Side-chain substitutions in a minibinder for a Myxococcus xanthus response regulator homolog

The starting design was a three-helix minibinder of 65 residues, lying with its first two helices against a response regulator homolog from Myxococcus xanthus.

Target: GSHMSKKILIVESDTALSATLRSALEGRGFTVDETTDGKGSVEQIRRDRPDLVVLAVDLSAGQNGYLICGKLKKDDDLKNVPIVIIGNPDGFAQFRKLKAHADEYVAKPVDADQLVERAGALIGFPE

Starting design: DMSEEKRESLREMLEMIEEYFADQGIPADEISLDERVYFAAALFNESEESIREEVERVVEEMKRE

Structure prediction before any mutation:
């Protein structure tokens, strides 16, 4: 039933990539929302309570997904929401050292099948 | 010239970096500029050369607080 569905929010400024990832995730039964708005995503996550967030590092208007991840992981209400960072892998090792690091990391160019597998590992596939 | 939005983002990132070093027993005033630039360059996906002046300015501002 709908209550067994798993909900994923994609935060990514590249709308073509976001649509590709949404299609792949929906193909495995996830319910997927998209936003290009990094700043607004924290309150969107608080309101909509996704089971997983896919979060791009390079976002429009100079926003940085590592900082958004940091805000989420420091928020007592949201820190348990799993986060997959997608982006240039050169920063992954350094970000993992910080207290507010992400749960999984996927390098761009994103292999959509790999992303689907990481999401399933973190939150299970819908029935 | 750095935008205010980027300056705020860089400050926030440098604060996270300071927390990491503090956990290792390294106080903020003992973190070298080179170490800060190395982390910031990696996390902003910029060269160390391109971000160094911005990091230095933000670090100076943080010290005055």
């Amino acid at each position: 039933g709908s209550h067994m569905s798993k909900k994923i929010l994609i935060v990514e400024s590249d709308t073509a990539l976001s649509a590709t990832l949404r299609s792949a995730l929906e193909g495995r039964g996830f319910t997927v929302d998209e936003t290009t708005d990094g700043k607004g995503s924290v309150e969107q996550i608080r309101r909509d309570r996704p089971d997983l967030v896919v979060l791009a590092v390079d976002l429009s208007a100079g926003q940085n997904g590592y900082l958004i991840c940091g805000k989420l992981k420091k928020d007592d209400d949201l820190k348990n929401v799993p986060i997959v960072i997608i982006g240039n892998p050169d920063g992954f090792a350094q970000f993992r050292k910080l207290k507010a690091h992400a749960d999984e990391y996927v390098a761009k160019p994103v292999d959509a099948d790999q992303l689907v597998e990481r999401a399933g590992a973190l939150i299970g596939f819908p029935e | 010239d750095m935008s205010e939005e980027k300056r705020e983002s860089l400050r926030e990132m440098l604060e996270m970096i300071e927390e990491y070093f503090a956990d290792q027993g390294i106080p903020a005033d003992e973190i070298s500029l080179d170490e800060r630039v190395y982390f910031a360059a990696a996390l902003f996906n910029e060269s160390e050369e391109s971000i160094r002046e911005e990091v230095e300015r933000v670090v100076e501002e943080m010290k005055r607080e």

On binder helix 1, E12, M13, M16 and Y20 covered target Y66, L67, K97 and L98, while E19 and D23 paired with target lysines. On helix 2, Y38, F39 and A42 gathered around target Q94, and L43 and F44 met target N64. All structures and outcomes here are a structural model's predictions, plausible but untested by experiment. Each mutant was built on the best design so far, called the reference, and compared with it.

The first mutant, Y20R/L43I, changed a tyrosine resting on target K97 and L98, and a leucine that lay among target Y66, G91, Q94 and F95 and made a backbone hydrogen bond to N64. Computed binding went down sharply. R20 kept the tyrosine's partners, but I43 reached only Y66 and Q94. Isoleucine branches close to the backbone and probably fitted this hollow less well.

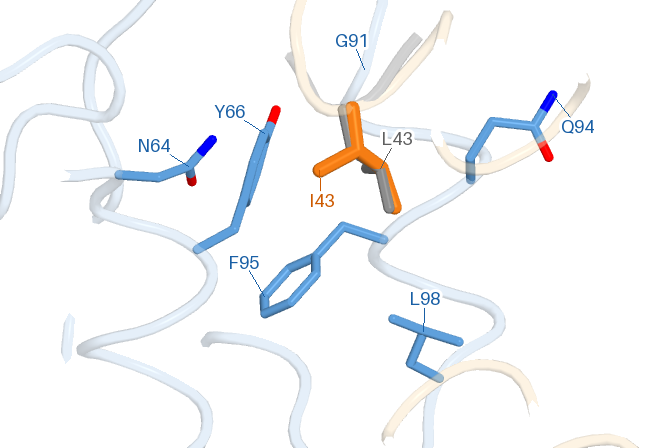
L43I beside target N64, Y66, Q94 and F95, with the old side chain gray, the new one orange and target residues blue. Throughout, dashed lines are the polar contacts of just the one model drawn; the text counts only contacts that most of the models share.

In R36Y/F39I/R57E, only F39 had been touching the target, at Q94 and K97. The prediction was about level, and the reference stayed. I39 retained Q94 alone, suggesting that the ring's reach to K97 was dispensable.

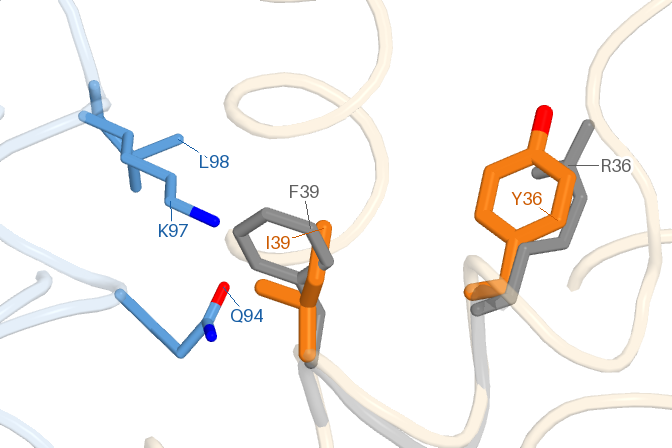
F39I and R36Y with target Q94, K97 and L98.

D23E/L43H lengthened the acid paired with target K99 and put histidine in the leucine's hollow. This mutant came out far behind in the prediction. It could not be placed reliably on the target, so its contacts are unknown, though a polar ring may suit those aromatic surroundings poorly.

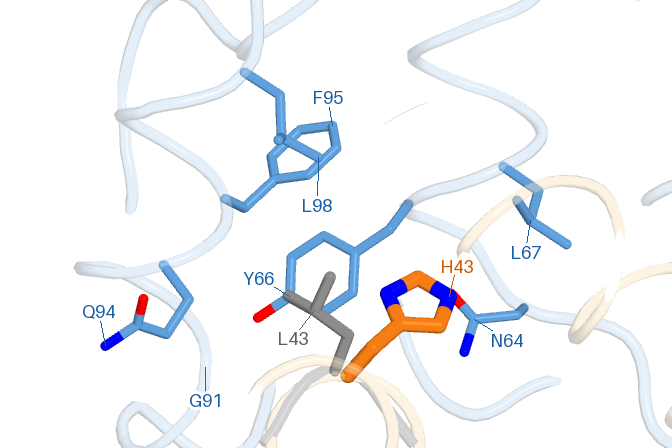
L43H laid onto the reference pose, near target Y66, Q94 and F95.

E12Y/M16Q altered helix 1 residues lying against target L67 and L98, respectively. The modelled interface deteriorated. Y12 extended to target G70 and K74, and Q16 still met L98, but binder E19 lost its salt bridge to K74, and binder Y20 and Y38 lost some packing. The tyrosine may have gained its contacts at its neighbours' expense.

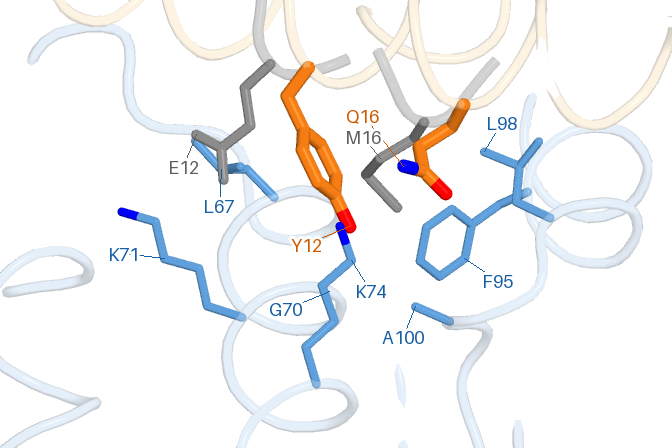
M16Q and E12Y with target L67, G70, K74 and L98.

K6R/E49A changed residues on helices 1 and 3 that had no lasting contact with the target. Computed binding went up, and this became the reference. Neither new side chain engaged the target, while binder E12 and N45 stopped packing against target L67 and N88. The contacts do not explain the gain.

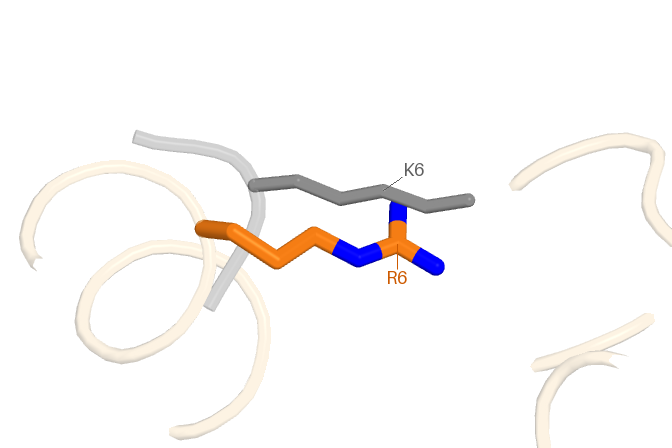
K6R, with no target residue near enough to draw.

D23Q/L43K neutralised the partner of target K99 and placed a charge where leucine had met target Y66 and F95. It was a much poorer predicted binder, with no dependable pose. Burying lysine is generally costly, although removing the acid could also have contributed.

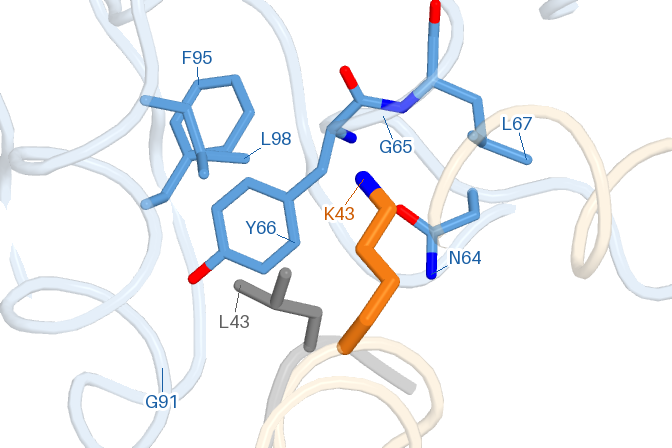
L43K laid onto the reference pose, near target Y66, L67 and F95.

E12I/M13F replaced a glutamate, by now paired with target K71, and a methionine touching target L67. Computed binding went down. Both new residues met L67, and F13 added target N64 and Y66, but binder L43 lost target Q94. The added hydrophobic bulk apparently did not repay the lost salt bridge and altered packing.

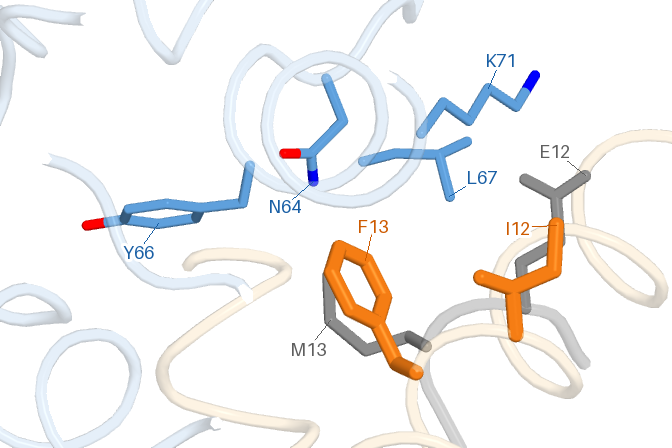
M13F and E12I with target N64, Y66, L67 and K71.

E5F/L43T/F44T exchanged an acid paired with target K39, the leucine in the hollow, and a phenylalanine grazing target N64 and L67. The modelled interface deteriorated greatly. F5 found target K39, V42, I68 and K71, and T44 took over the backbone bond to N64, but T43 touched only target F95. Threonine was probably too small and polar to stand in for leucine.

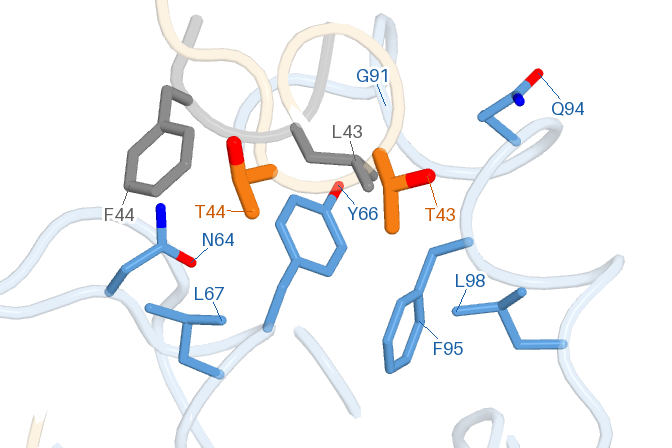
L43T and F44T with target N64, Y66, L67 and F95.

D1M/E35Q involved the binder's first residue and a helix 2 position, both off the interface. Computed binding was essentially unchanged, and neither substitution was kept. The new side chains likewise found no steady partner.

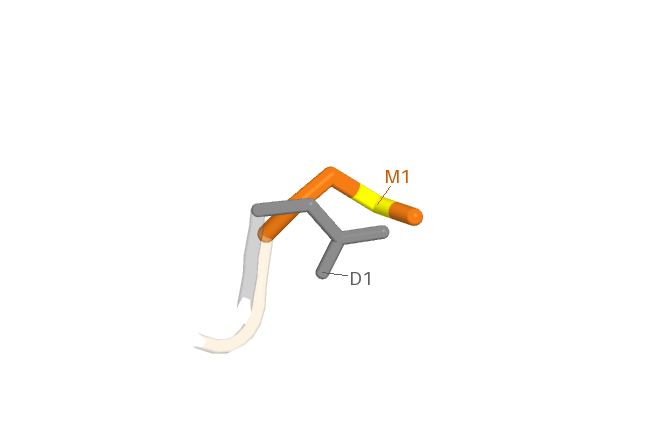
D1M, with no target residue within drawing range.

E12D/L43W shortened the partner of target K71 and enlarged the residue facing target Y66 and F95. The mutant fell far behind in the prediction. D12 lay against target L67 without the salt bridge. W43 reached target L67 and L98 but gave up G91 and Q94, and binder M13 came off L67, suggesting that the indole crowded the site.

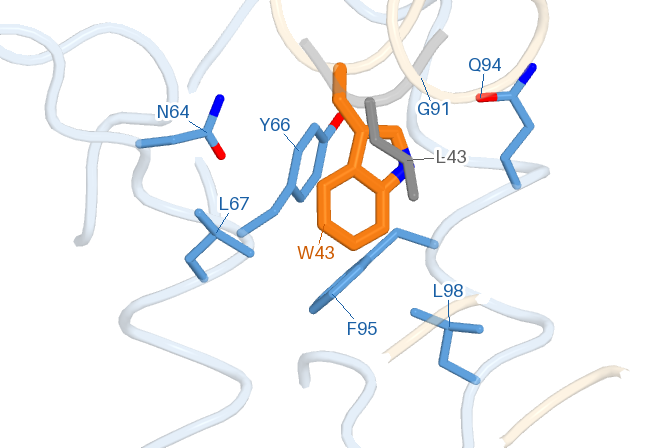
L43W among target Y66, L67, F95 and L98.

E19R/Y38E reversed the charge opposite target K74 and replaced a tyrosine hydrogen-bonded to target Q94. The result was a poorer predicted binder. R19 had no stable partner, plausibly because the lysine repelled it, and E38 only brushed Q94. Either loss could have been responsible.

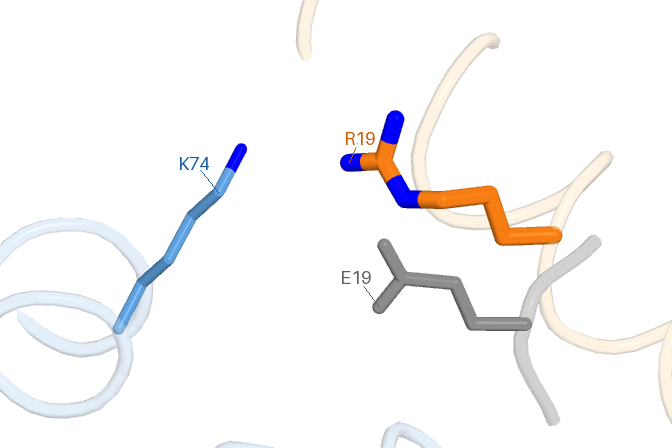
E19R with target K74.

E5G/A40T removed the side chain paired with target K39 and changed a helix 2 alanine that made no target contact. Computed binding went down. Neither G5 nor T40 engaged the target, although binder M16 gained target G70 and F95. The cost may have come from the missing salt bridge or from threonine's poor fit in a helix.

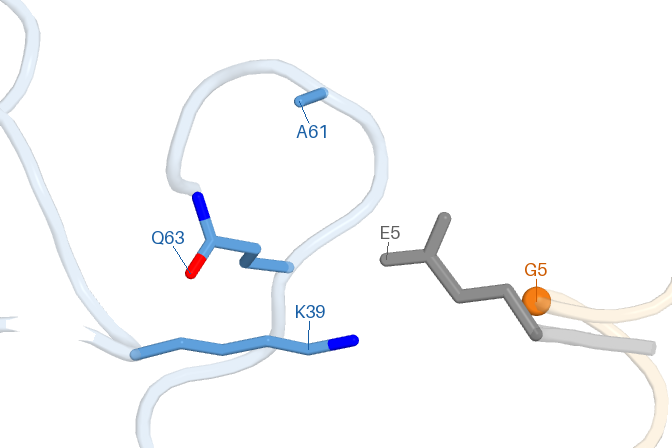
E5G with target K39, A61 and Q63.

M16V/A28P/F39M changed the methionine on target L98, a loop alanine outside the interface, and the phenylalanine on target Q94 and K97. The modelled interface improved, and all three were carried forward. V16 kept L98, M39 lightly touched Q94 and L98, and binder Y38 left Q94. Binder S9 gained a hydrogen bond to the backbone of target G62, N45 gained one to target D58, and E12 returned to target L67. Slimmer side chains or a stiffer loop may have let the binder settle differently.

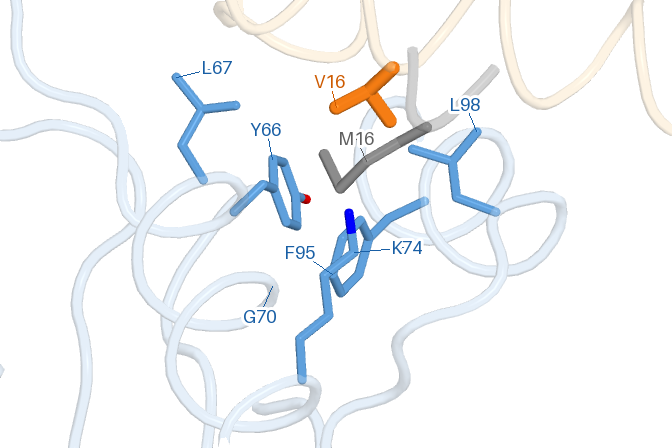
M16V with target Y66, L67, F95 and L98.

E19L/N45V replaced a glutamate that now only skimmed target K74 and a loop asparagine hydrogen-bonded to target D58 and N88. Computed binding dropped steeply. L19 remained marginal, while V45 leaned on N88 without either bond. Valine's side chain cannot form hydrogen bonds, making position 45 the likelier cause.

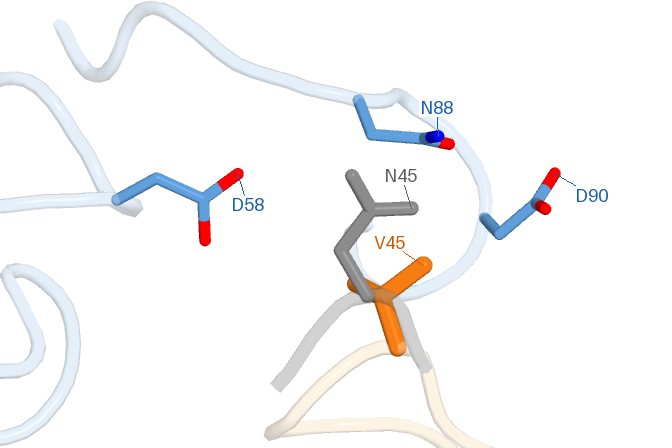
N45V with target D58, N88 and D90.

M13G/Y20D removed the side chain on target L67 and put an acid in place of the ring on target K97 and L98. This was a far poorer predicted binder. The pose shifted, with D20 pairing with target K74 and bonding to the backbone of K99, while binder S9, V16 and L43 lost target G62, L98 and Q94, respectively. G13 scarcely reached L67. The new polar contacts probably could not offset lost packing and a more flexible helix.

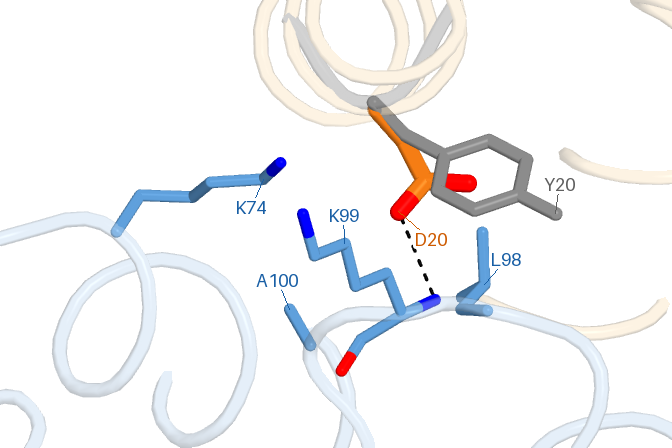
Y20D near target K74, L98 and K99, with the reference binder laid onto the mutant's pose.

E5G/E54D changed a glutamate that in this reference merely grazed target A61 and G62, along with a helix 3 residue off the interface. It came out ahead in the prediction and became the reference. G5 stayed near the same loop, D54 made no steady contact, and binder A42 gained target D90. Unlike in E5G/A40T, glycine here cost no salt bridge, which may explain why it was tolerated, though the source of the gain is unclear.

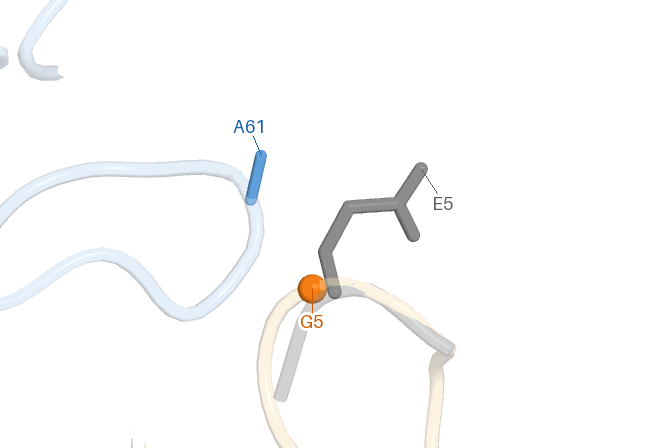
E5G beside target A61.

That mutant was the best overall. It carried E5G/K6R/M16V/A28P/F39M/E49A/E54D and was a far better predicted binder than the start, with a confidently modelled interface.

Final design: DMSEGRRESLREMLEVIEEYFADQGIPPDEISLDERVYMAAALFNESEASIREDVERVVEEMKRE

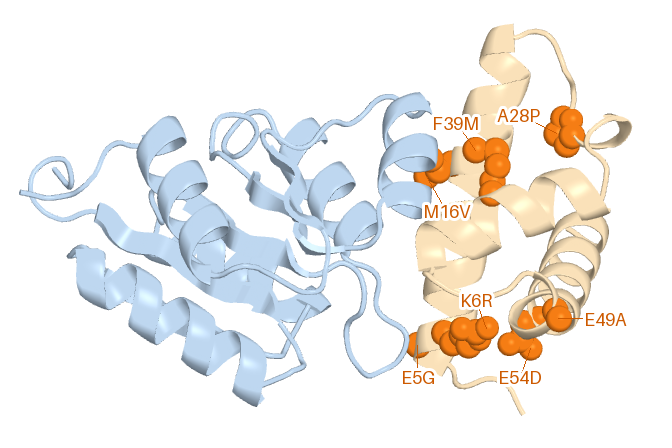
The final complex, with the target pale blue, the binder pale orange and side chains that differ from the start as orange spheres.

Against this target, the predictions favor leucine at binder position 43, seated against target Y66, Q94 and F95 with a backbone bond to N64. Every mutant with isoleucine, histidine, lysine, threonine or tryptophan there fared far worse, although each also carried changes elsewhere. They also favor a hydrogen-bonding asparagine at 45 for target D58 and N88, methionine at 13 for target L67, a modest hydrophobic residue at 16 for target L98, and tyrosine at 20 for target K97 and L98. Around this core, the best model had binder S9 bonded to target G62, and binder E8, E12 and D23 paired with target K39, K71 and K99. Position 39 did not need an aromatic ring. The predictions argue against bulky aromatics at 12 or 13, glycine at 13, a positive charge facing target K74, and trading established polar contacts for extra hydrophobic surface.